# Fitting a nanobody to 4-oxalocrotonate tautomerase

This site on bacterial 4-oxalocrotonate tautomerase mixes leucines, charged side chains and loop backbone. A binder must cover the greasy parts while compensating polar groups for the water they lose. Structures and binding outcomes here are model predictions, and experiments might disagree.

Target: MPILQVKLSAHPTPELSHQVAATLVEITARILHKKADLTSVAVDYVAPEHWIVGGRSLAEHGKASFFLDIKIVDGTNTKDEKAHYQQEVFARMGELLGDLHPESYIYVHDVRAEAYGFGGLTQEFRYIQAKLSA

Starting nanobody: QVQLVESGGGLVQPGGSLRLSCAASGFLSSFNRMGWYRQAPGKQRELVARFYLSGLKNYADSVKGRFTISGDNAKNTVYLQMNSLKPEDTAVYYCNAVQISTGGTYTREQYWGQGTQVTVSS

Co-folded model of the target and the binder:
């Protein structure tokens, strides 16, 4: 049910896209308790010479970076789960990308269930549907 | 399993050049990162150069501008071109590779070669 959008400071390769996506799905399932089969990951690439931190490119820094935006339905995860998620994603992305710039950001976006959905249905609808069929 | 075999070490005069090779028993793209470390007598093993699947390369400050790491996917071989060699570059050079598996359980496997001696002396 979550959608993940991740930008990587690298040139595109299918191998790296698969590794990043698989890693993020595993962490999202383990720490945020989201079903792996219902987790979608879009991987974008930004060349290191075009990613600027503190007035210098990542190529000039000799560092890697990423930006993760994950959307989850509000009230489905605790602040402690989100804090653990932050730590684990940062550590694992460092293993995959190399020496991370500290300004690598993760945004865990709590979204309203009536404004978020997949397959043409809102998550609010799916919640009510599950309550009625239980 | 994965095997790494170094070659290209030897004796060279200061200012000379050597090219180290590390042949891998599998595809280079199966490794998340590969690189070279060195250990001089009585010192700790130190990073010399490495590259990641992402394309990021790192060099020790002491070798920047003199050493270049590269890979040949067709030959499954990683190279270290060492130019302008100095006596302080004398060490055993080790090839290193890290393989990360994300299909199911996360695993991180690290592999080392046996090392090749580089000696820089007059």
């Amino acid at each position: 049910m979550p959608i993940l959008q991740v930008k990587l400071s690298a040139h595109p390769t299918p191998e790296l896209s698969h590794q990043v996506a698989a890693t993020l799905v595993e962490i999202t399932a383990r720490i945020l308790h989201k079903k792996a089969d219902l987790t979608s990951v879009a991987v974008d690439y930004v060349a290191p010479e075009h990613w600027i931190v503190g007035g210098r490119s990542l190529a000039e820094h000799g560092k890697a970076s990423f930006f993760l935006d994950i959307k989850i339905v509000d009230g489905t995860n605790t602040k402690d789960e989100k804090a653990h998620y932050q730590q684990e994603v940062f550590a694992r992305m460092g293993e995959l990308l190399g020496d991370l710039h500290p300004e690598s950001y993760i945004y865990v976006h709590d979204v309203r269930a009536e404004a978020y959905g997949f397959g043409g249905l809102t998550q609010e609808f799916r919640y009510i549907q599950a309550k009625l069929s239980a | 399993q994965v095997q790494l075999v170094e070659s290209g070490g030897g004796l060279v005069q200061p200012g000379g050049s050597l090219r180290l090779s590390c042949a891998a028993s599998g595809f280079l793209s199966s490794f998340n990162r590969m690189g070279w470390y060195r250990q001089a007598p009585g010192k700790q093993r130190e990073l010399v150069a490495r590259f990641y699947l992402s394309g990021l390369k790192n060099y020790a400050d002491s070798v920047k501008g003199r050493f270049t790491i590269s890979g040949d996917n067709a030959k499954n071989t990683v190279y270290l071109q060492m130019n302008s060699l100095k006596p302080e570059d004398t060490a055993v050079y080790y090839c290193n590779a890290v393989q990360i598996s994300t299909g199911g359980t996360y695993t991180r496997e690290q592999y080392w070669g046996q090392g090749t001696q580089v000696t820089v002396s007059s």

Numbering is sequential along each chain, not by antibody convention. Replacements are always in the nanobody, and each variant is compared with the parent sequence, the best design so far.

## 1. Y52K

Q: Y52, in CDR2, packs against target L97 and G98. Is predicted binding better or worse with Y52K?

A: Much worse. No reliable pose emerges, perhaps because lysine trades a broad packing surface for a charge that is costly to bury. The parent stays.

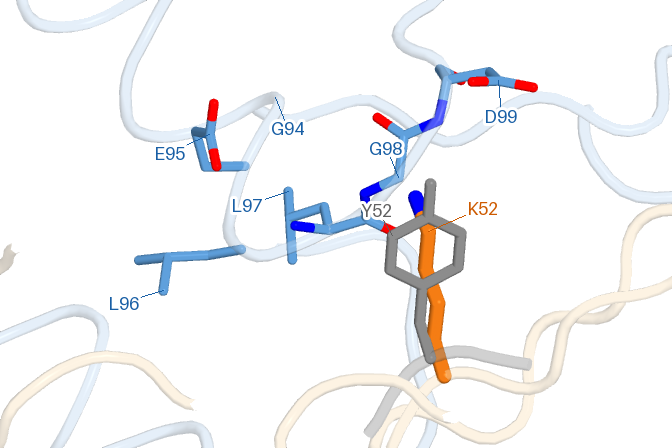
Y52K near target L97 and G98, with the old side chain gray, the new orange and target residues blue. Only one of the repeated predictions is pictured each time, with dashes for its possible hydrogen bonds; the discussion ignores those that don't recur across predictions.

## 2. L53F+R108T

Q: L53 (CDR2) rests on target E15 and L16, while R108 (CDR3) forms a salt bridge with target E95. What would you expect L53F+R108T to do to binding?

A: Probably weaken it, so neither is kept. The pose is uncertain; crowding by phenylalanine or the missing charge could be responsible.

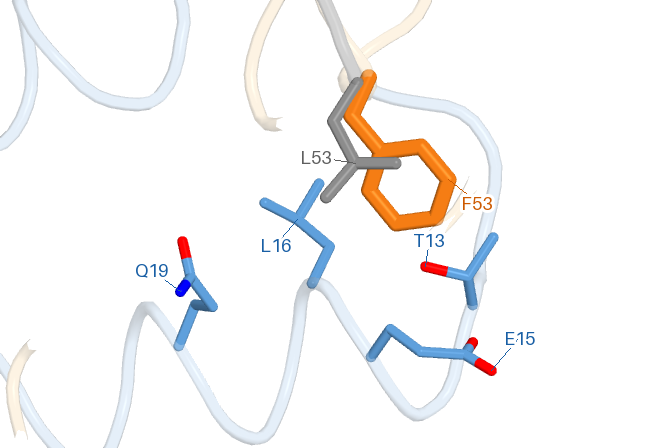
L53F beside target E15 and L16.

## 3. R50M+Y52R

Q: In CDR2, R50 pairs with target D99, and Y52 covers target L97 and G98. Following R50M+Y52R, how does the binder compare with its parent?

A: It is predicted to bind worse, without a dependable pose, and is dropped. Methionine cannot form the salt bridge, and arginine may suit the packing site poorly.

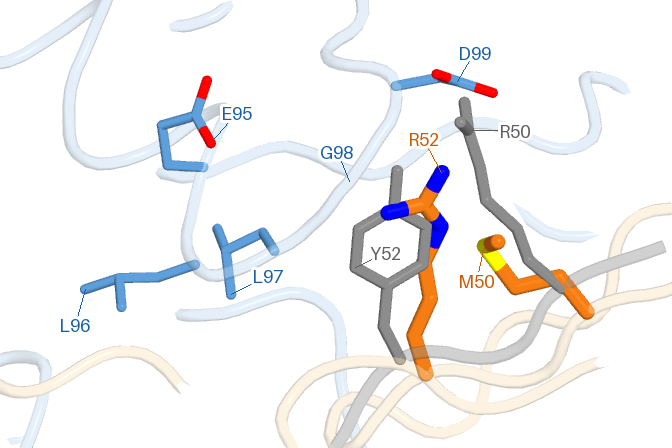
R50M+Y52R near target L97, G98 and D99.

## 4. Y52M

Q: Y52 still lies against target L97 and G98. Is this binder improved by Y52M?

A: It appears not; predicted binding is similar, and the parent stays. M52 retains only the G98 contact, while nanobody R33 gains a hydrogen bond to the target's E95 backbone. An uncharged packing group seems sufficient here.

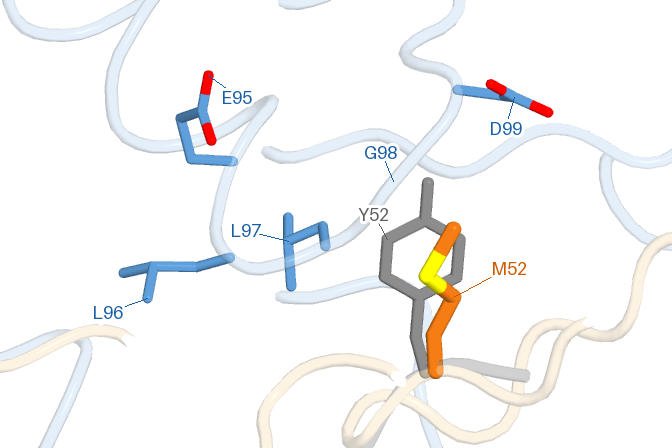
Y52M beside target L97 and G98.

## 5. G104Y+Y106K

Q: In CDR3, G104 grazes target E26 and Y106 packs against target R92. How would you characterise the outcome of G104Y+Y106K?

A: Essentially unchanged predicted binding, so neither is kept. Y104 packs on target R30. K106 forms a salt bridge with target E88 but sits near the positive R30 and R92, so attraction and repulsion may cancel.

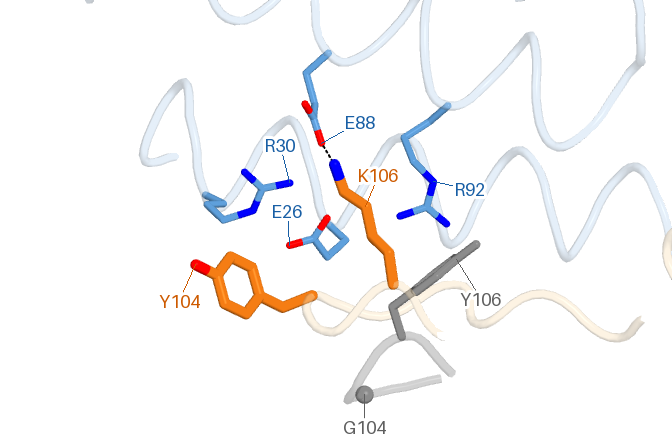
G104Y+Y106K among target E26, R30, E88 and R92.

## 6. S29G+S54G

Q: S29 (CDR1) brushes target E15; S54 (CDR2) packs on target L97 and hydrogen-bonds to its backbone. Does S29G+S54G give the target a stronger partner?

A: Yes, a stronger one in the model, and both carry forward. G29 still only brushes E15, but neighbouring S30 now hydrogen-bonds to it. G54 forms a backbone-to-backbone hydrogen bond with target H11. Glycine may permit a closer approach, though this variant cannot separate the two effects.

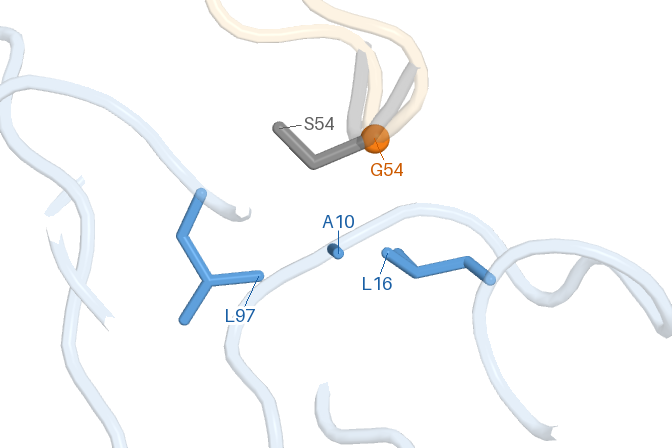
S54G near target A10, L16 and L97.

## 7. S30N+N32L

Q: In CDR1, S30 hydrogen-bonds to target E15 and N32 to target Q19. Can you tell whether binding gets worse or better with S30N+N32L?

A: Much worse, most likely, and the parent stays. No convincing pose is found. Leucine cannot hydrogen-bond through its side chain and asparagine may misfit at position 30, but either could be responsible.

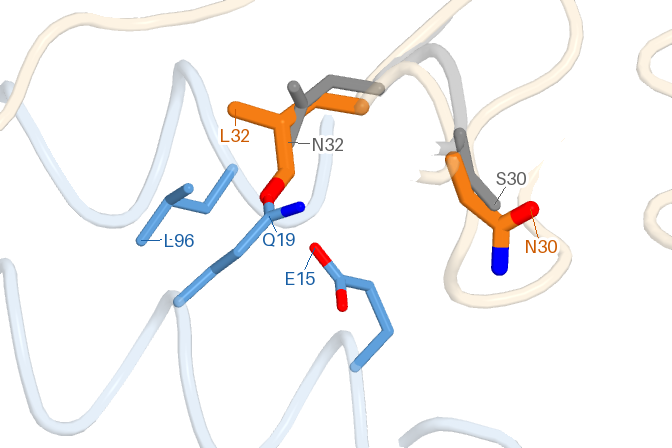
S30N+N32L near target E15, Q19 and L96.

## 8. G54T

Q: G54 bonds backbone to backbone with target H11. What would you expect G54T to do to binding, if anything?

A: Probably weaken it, so glycine stays. The pose is uncertain, but a branched side chain could obstruct the close backbone approach.

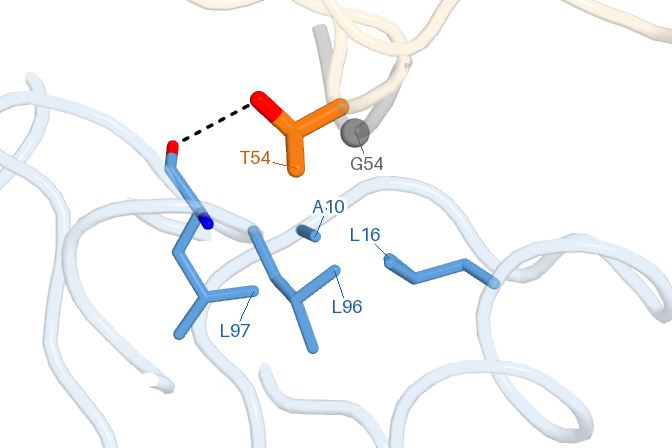
G54T near target A10, L16 and L97.

## 9. L56N+T102V

Q: L56 (CDR2) packs against target K63, G98 and D99; T102 (CDR3) skims target Q19, A22 and T23. Following L56N+T102V, how does the binder compare with its parent?

A: It is predicted to bind better, and both carry forward. N56 hydrogen-bonds to the backbone of target S9 and L97, while V102 packs on A22. Nanobody N32 and L53 gain packing on target L96 and T13, respectively. An amide plausibly suits exposed backbone, and valine a small nonpolar patch; their shares are unresolved.

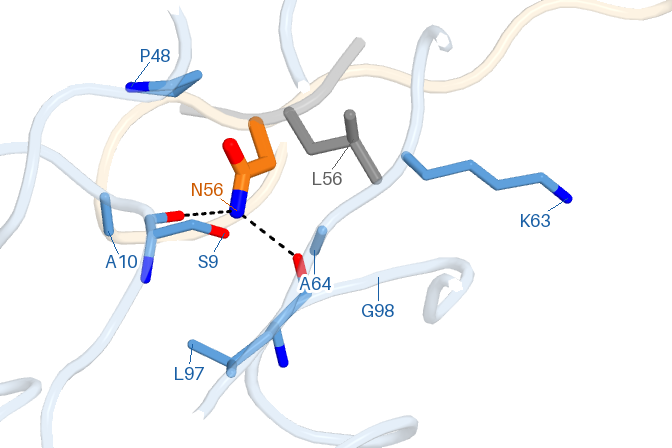
L56N near target S9, K63, L97 and G98.

## 10. N56D+Y106R

Q: N56 bonds to the backbone of target S9 and L97; Y106 packs on target R92 and hydrogen-bonds to E95. Is this binder improved by N56D+Y106R?

A: It appears not; predicted binding worsens sharply, with no trustworthy pose, and the parent stays. Aspartate cannot donate hydrogen bonds to backbone carbonyls, and arginine might repel R92.

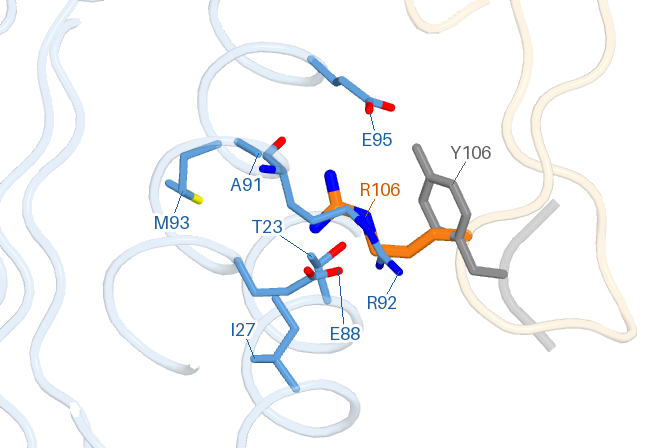
Y106R near target E88, R92 and E95.

## 11. G54S

Q: G54 retains its backbone bond to target H11. How would you characterise the outcome of restoring serine with G54S?

A: Impaired predicted binding, so glycine stays. S54 engages target L97 again instead of H11. Nanobody L53 loses target T13, and N56 loses its bond to S9. Even a small side chain seems to shift this loop.

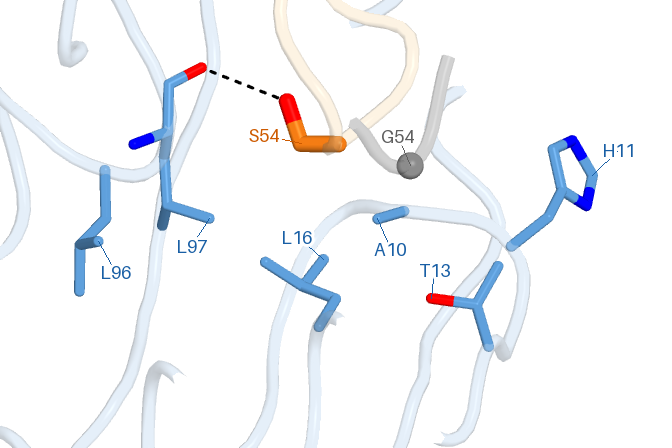
G54S near target H11, T13 and L97.

## 12. R33S

Q: R33 (CDR1) hydrogen-bonds to the backbone of target E95. Does R33S give the target a stronger partner than the parent sequence?

A: Yes, a much stronger one by prediction, and it carries forward. S33 has no steady target contact, and nanobody R108 loses its salt bridge with E95. However, nanobody N58 now bonds to the target's D99 backbone, V102 packs on E26 and Y106 on T23. Removing a bulky side chain may let the surrounding loops settle.

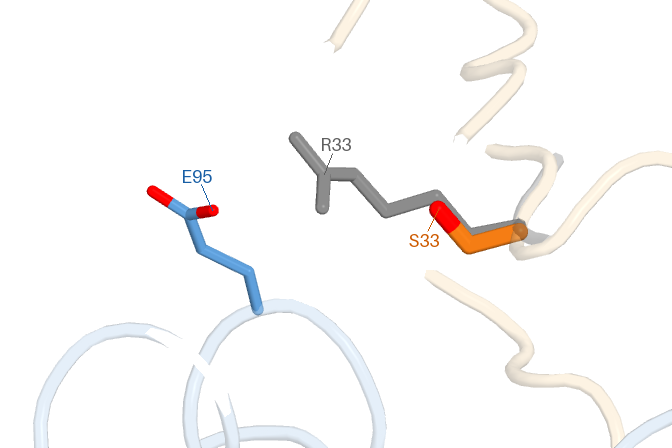
R33S near target E95.

## 13. N32V+R108K

Q: N32 hydrogen-bonds to target Q19 and the L96 backbone, also packing on L96; R108 rests against target E95. Is binding worse or better with N32V+R108K?

A: Most likely neither, and the parent stays. V32 packs on Q19 and L96, K108 forms a salt bridge with E95, and nanobody I100 trades E95 packing for a backbone bond to Q19. These gains may offset the losses.

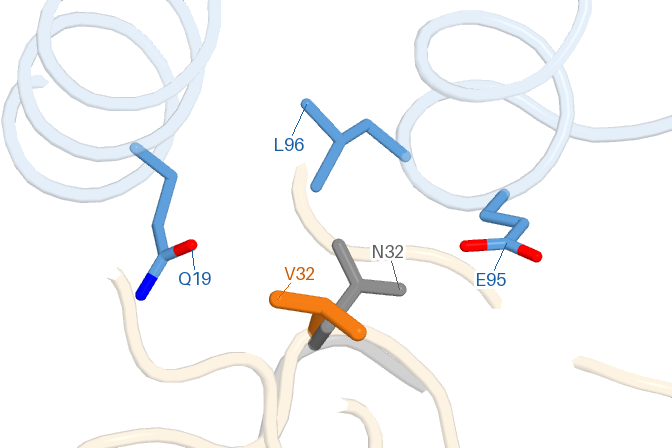
N32V near target Q19 and L96.

## 14. N56L+I100N

Q: N56 bonds to the backbone of target S9 and L97; I100 (CDR3) packs on target E95 and L96. What would you expect from N56L+I100N?

A: Probably much weaker binding, so neither is kept. L56 merely packs on target G98, and N100 hardly reaches its partners. Nanobody N58 loses its D99 bond, and V102 loses A22 and T23. Both loops appear to loosen.

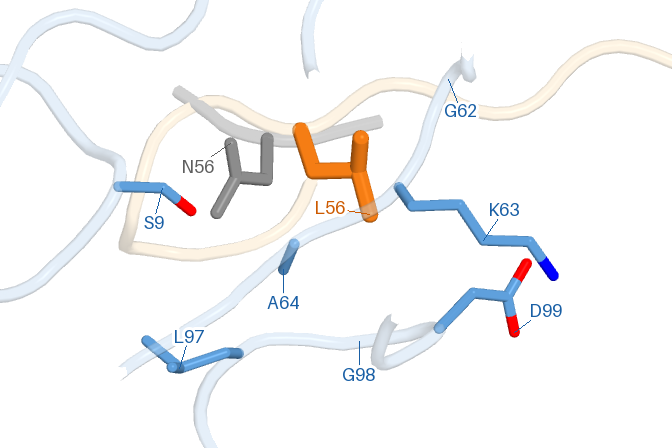
N56L near target S9, L97 and G98.

## 15. G54Q+N56Y

Q: G54 bonds to the target backbone at H11, and N56 at S9 and L97. Following G54Q+N56Y, how does the binder compare with its parent?

A: It is predicted to bind far worse and is dropped. No pose is reliable; the larger side chains may keep CDR2 from reaching that backbone.

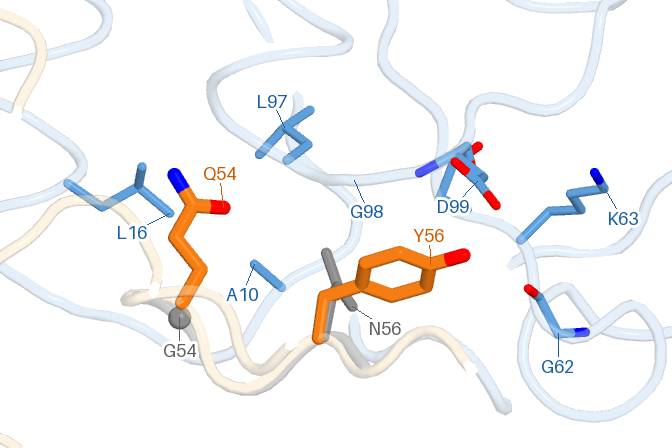
G54Q+N56Y near target A10, L16, L97 and G98.

## 16. I100N

Q: I100 lies against target E95 and L96. Is this binder improved by I100N alone?

A: It appears not; predicted binding worsens, and isoleucine stays. N100 keeps only L96, and nanobody V102 loses target T23. A polar amide probably covers this patch less well. The steeper fall with N56L+I100N suggests that N56 matters too.

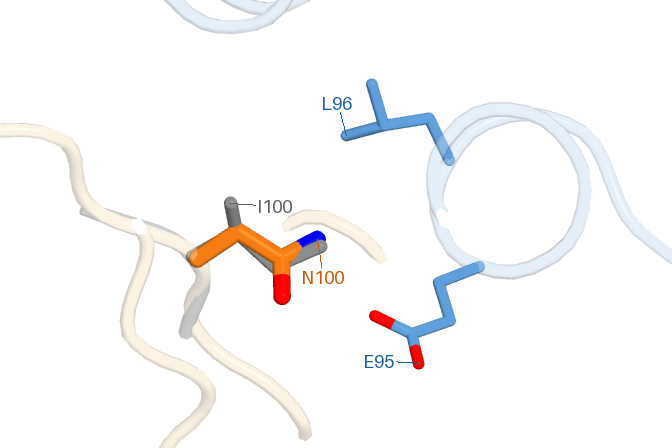
I100N beside target E95 and L96.

## 17. G104L

Q: G104 only grazes target E26. How would you characterise the outcome of G104L?

A: Essentially unchanged predicted binding, so the parent stays. Leucine also just grazes E26, suggesting that this position lies at the rim.

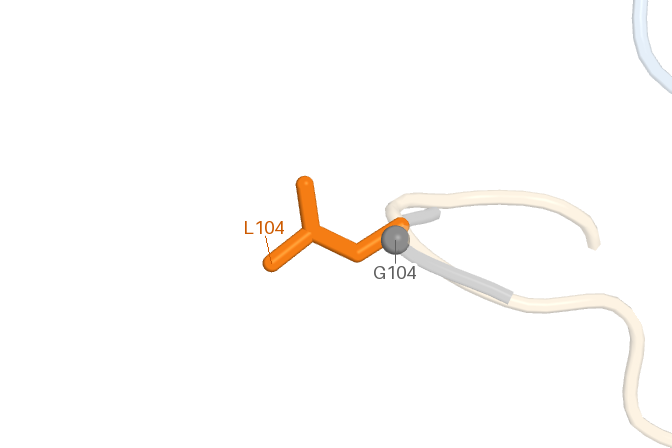
G104L, with no target residue close enough to be drawn.

## 18. Y106D

Q: Y106 packs on target T23, R92 and E95, and hydrogen-bonds to E95. Does Y106D give the target a stronger partner?

A: No, a weaker one in the model, so tyrosine stays. D106 makes no lasting contact, and nanobody V102 shifts from target T23 and E26 to H18. Aspartate is probably too short, and E95 may repel it.

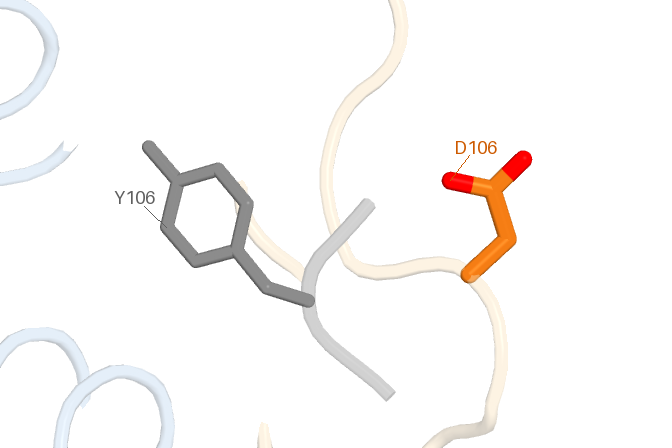
Y106D, with no target residue close enough to be drawn.

## The resulting design

The best design carries S29G+R33S+S54G+L56N+T102V. It has a confidently modelled interface and is predicted to bind far better than the starting nanobody.

Final sequence: QVQLVESGGGLVQPGGSLRLSCAASGFLGSFNSMGWYRQAPGKQRELVARFYLGGNKNYADSVKGRFTISGDNAKNTVYLQMNSLKPEDTAVYYCNAVQISVGGTYTREQYWGQGTQVTVSS

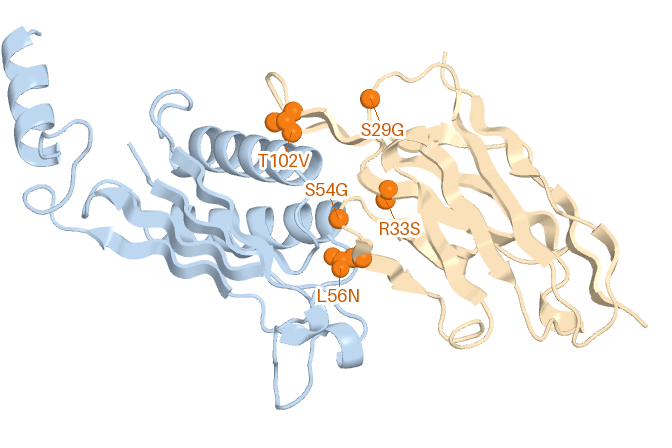
The final complex, target pale blue and nanobody pale orange, with side chains that differ from the start as orange spheres.

## What this target wants

The predictions favor a CDR2 that reaches the target's backbone: glycine at 54 for H11, asparagine at 56 for S9 and L97, and N58 for D99. Alongside, L53 covers target T13, E15 and L16, while position 52 suits an uncharged packing residue, tyrosine or methionine.

In CDR3, they favor nonpolar I100 against target E95 and L96, V102 along A22, T23 and E26, and Y106 spanning T23, R92 and E95. In CDR1, N32 engages target Q19 and L96, though valine is tolerated alongside R108K, and small serine outdoes arginine at 33.

The predictions argue against lysine at 52, added bulk at 54, asparagine at 100 and aspartate at 106. Neither enlarging position 104 nor adding a salt bridge brought a predicted gain in the variants tried.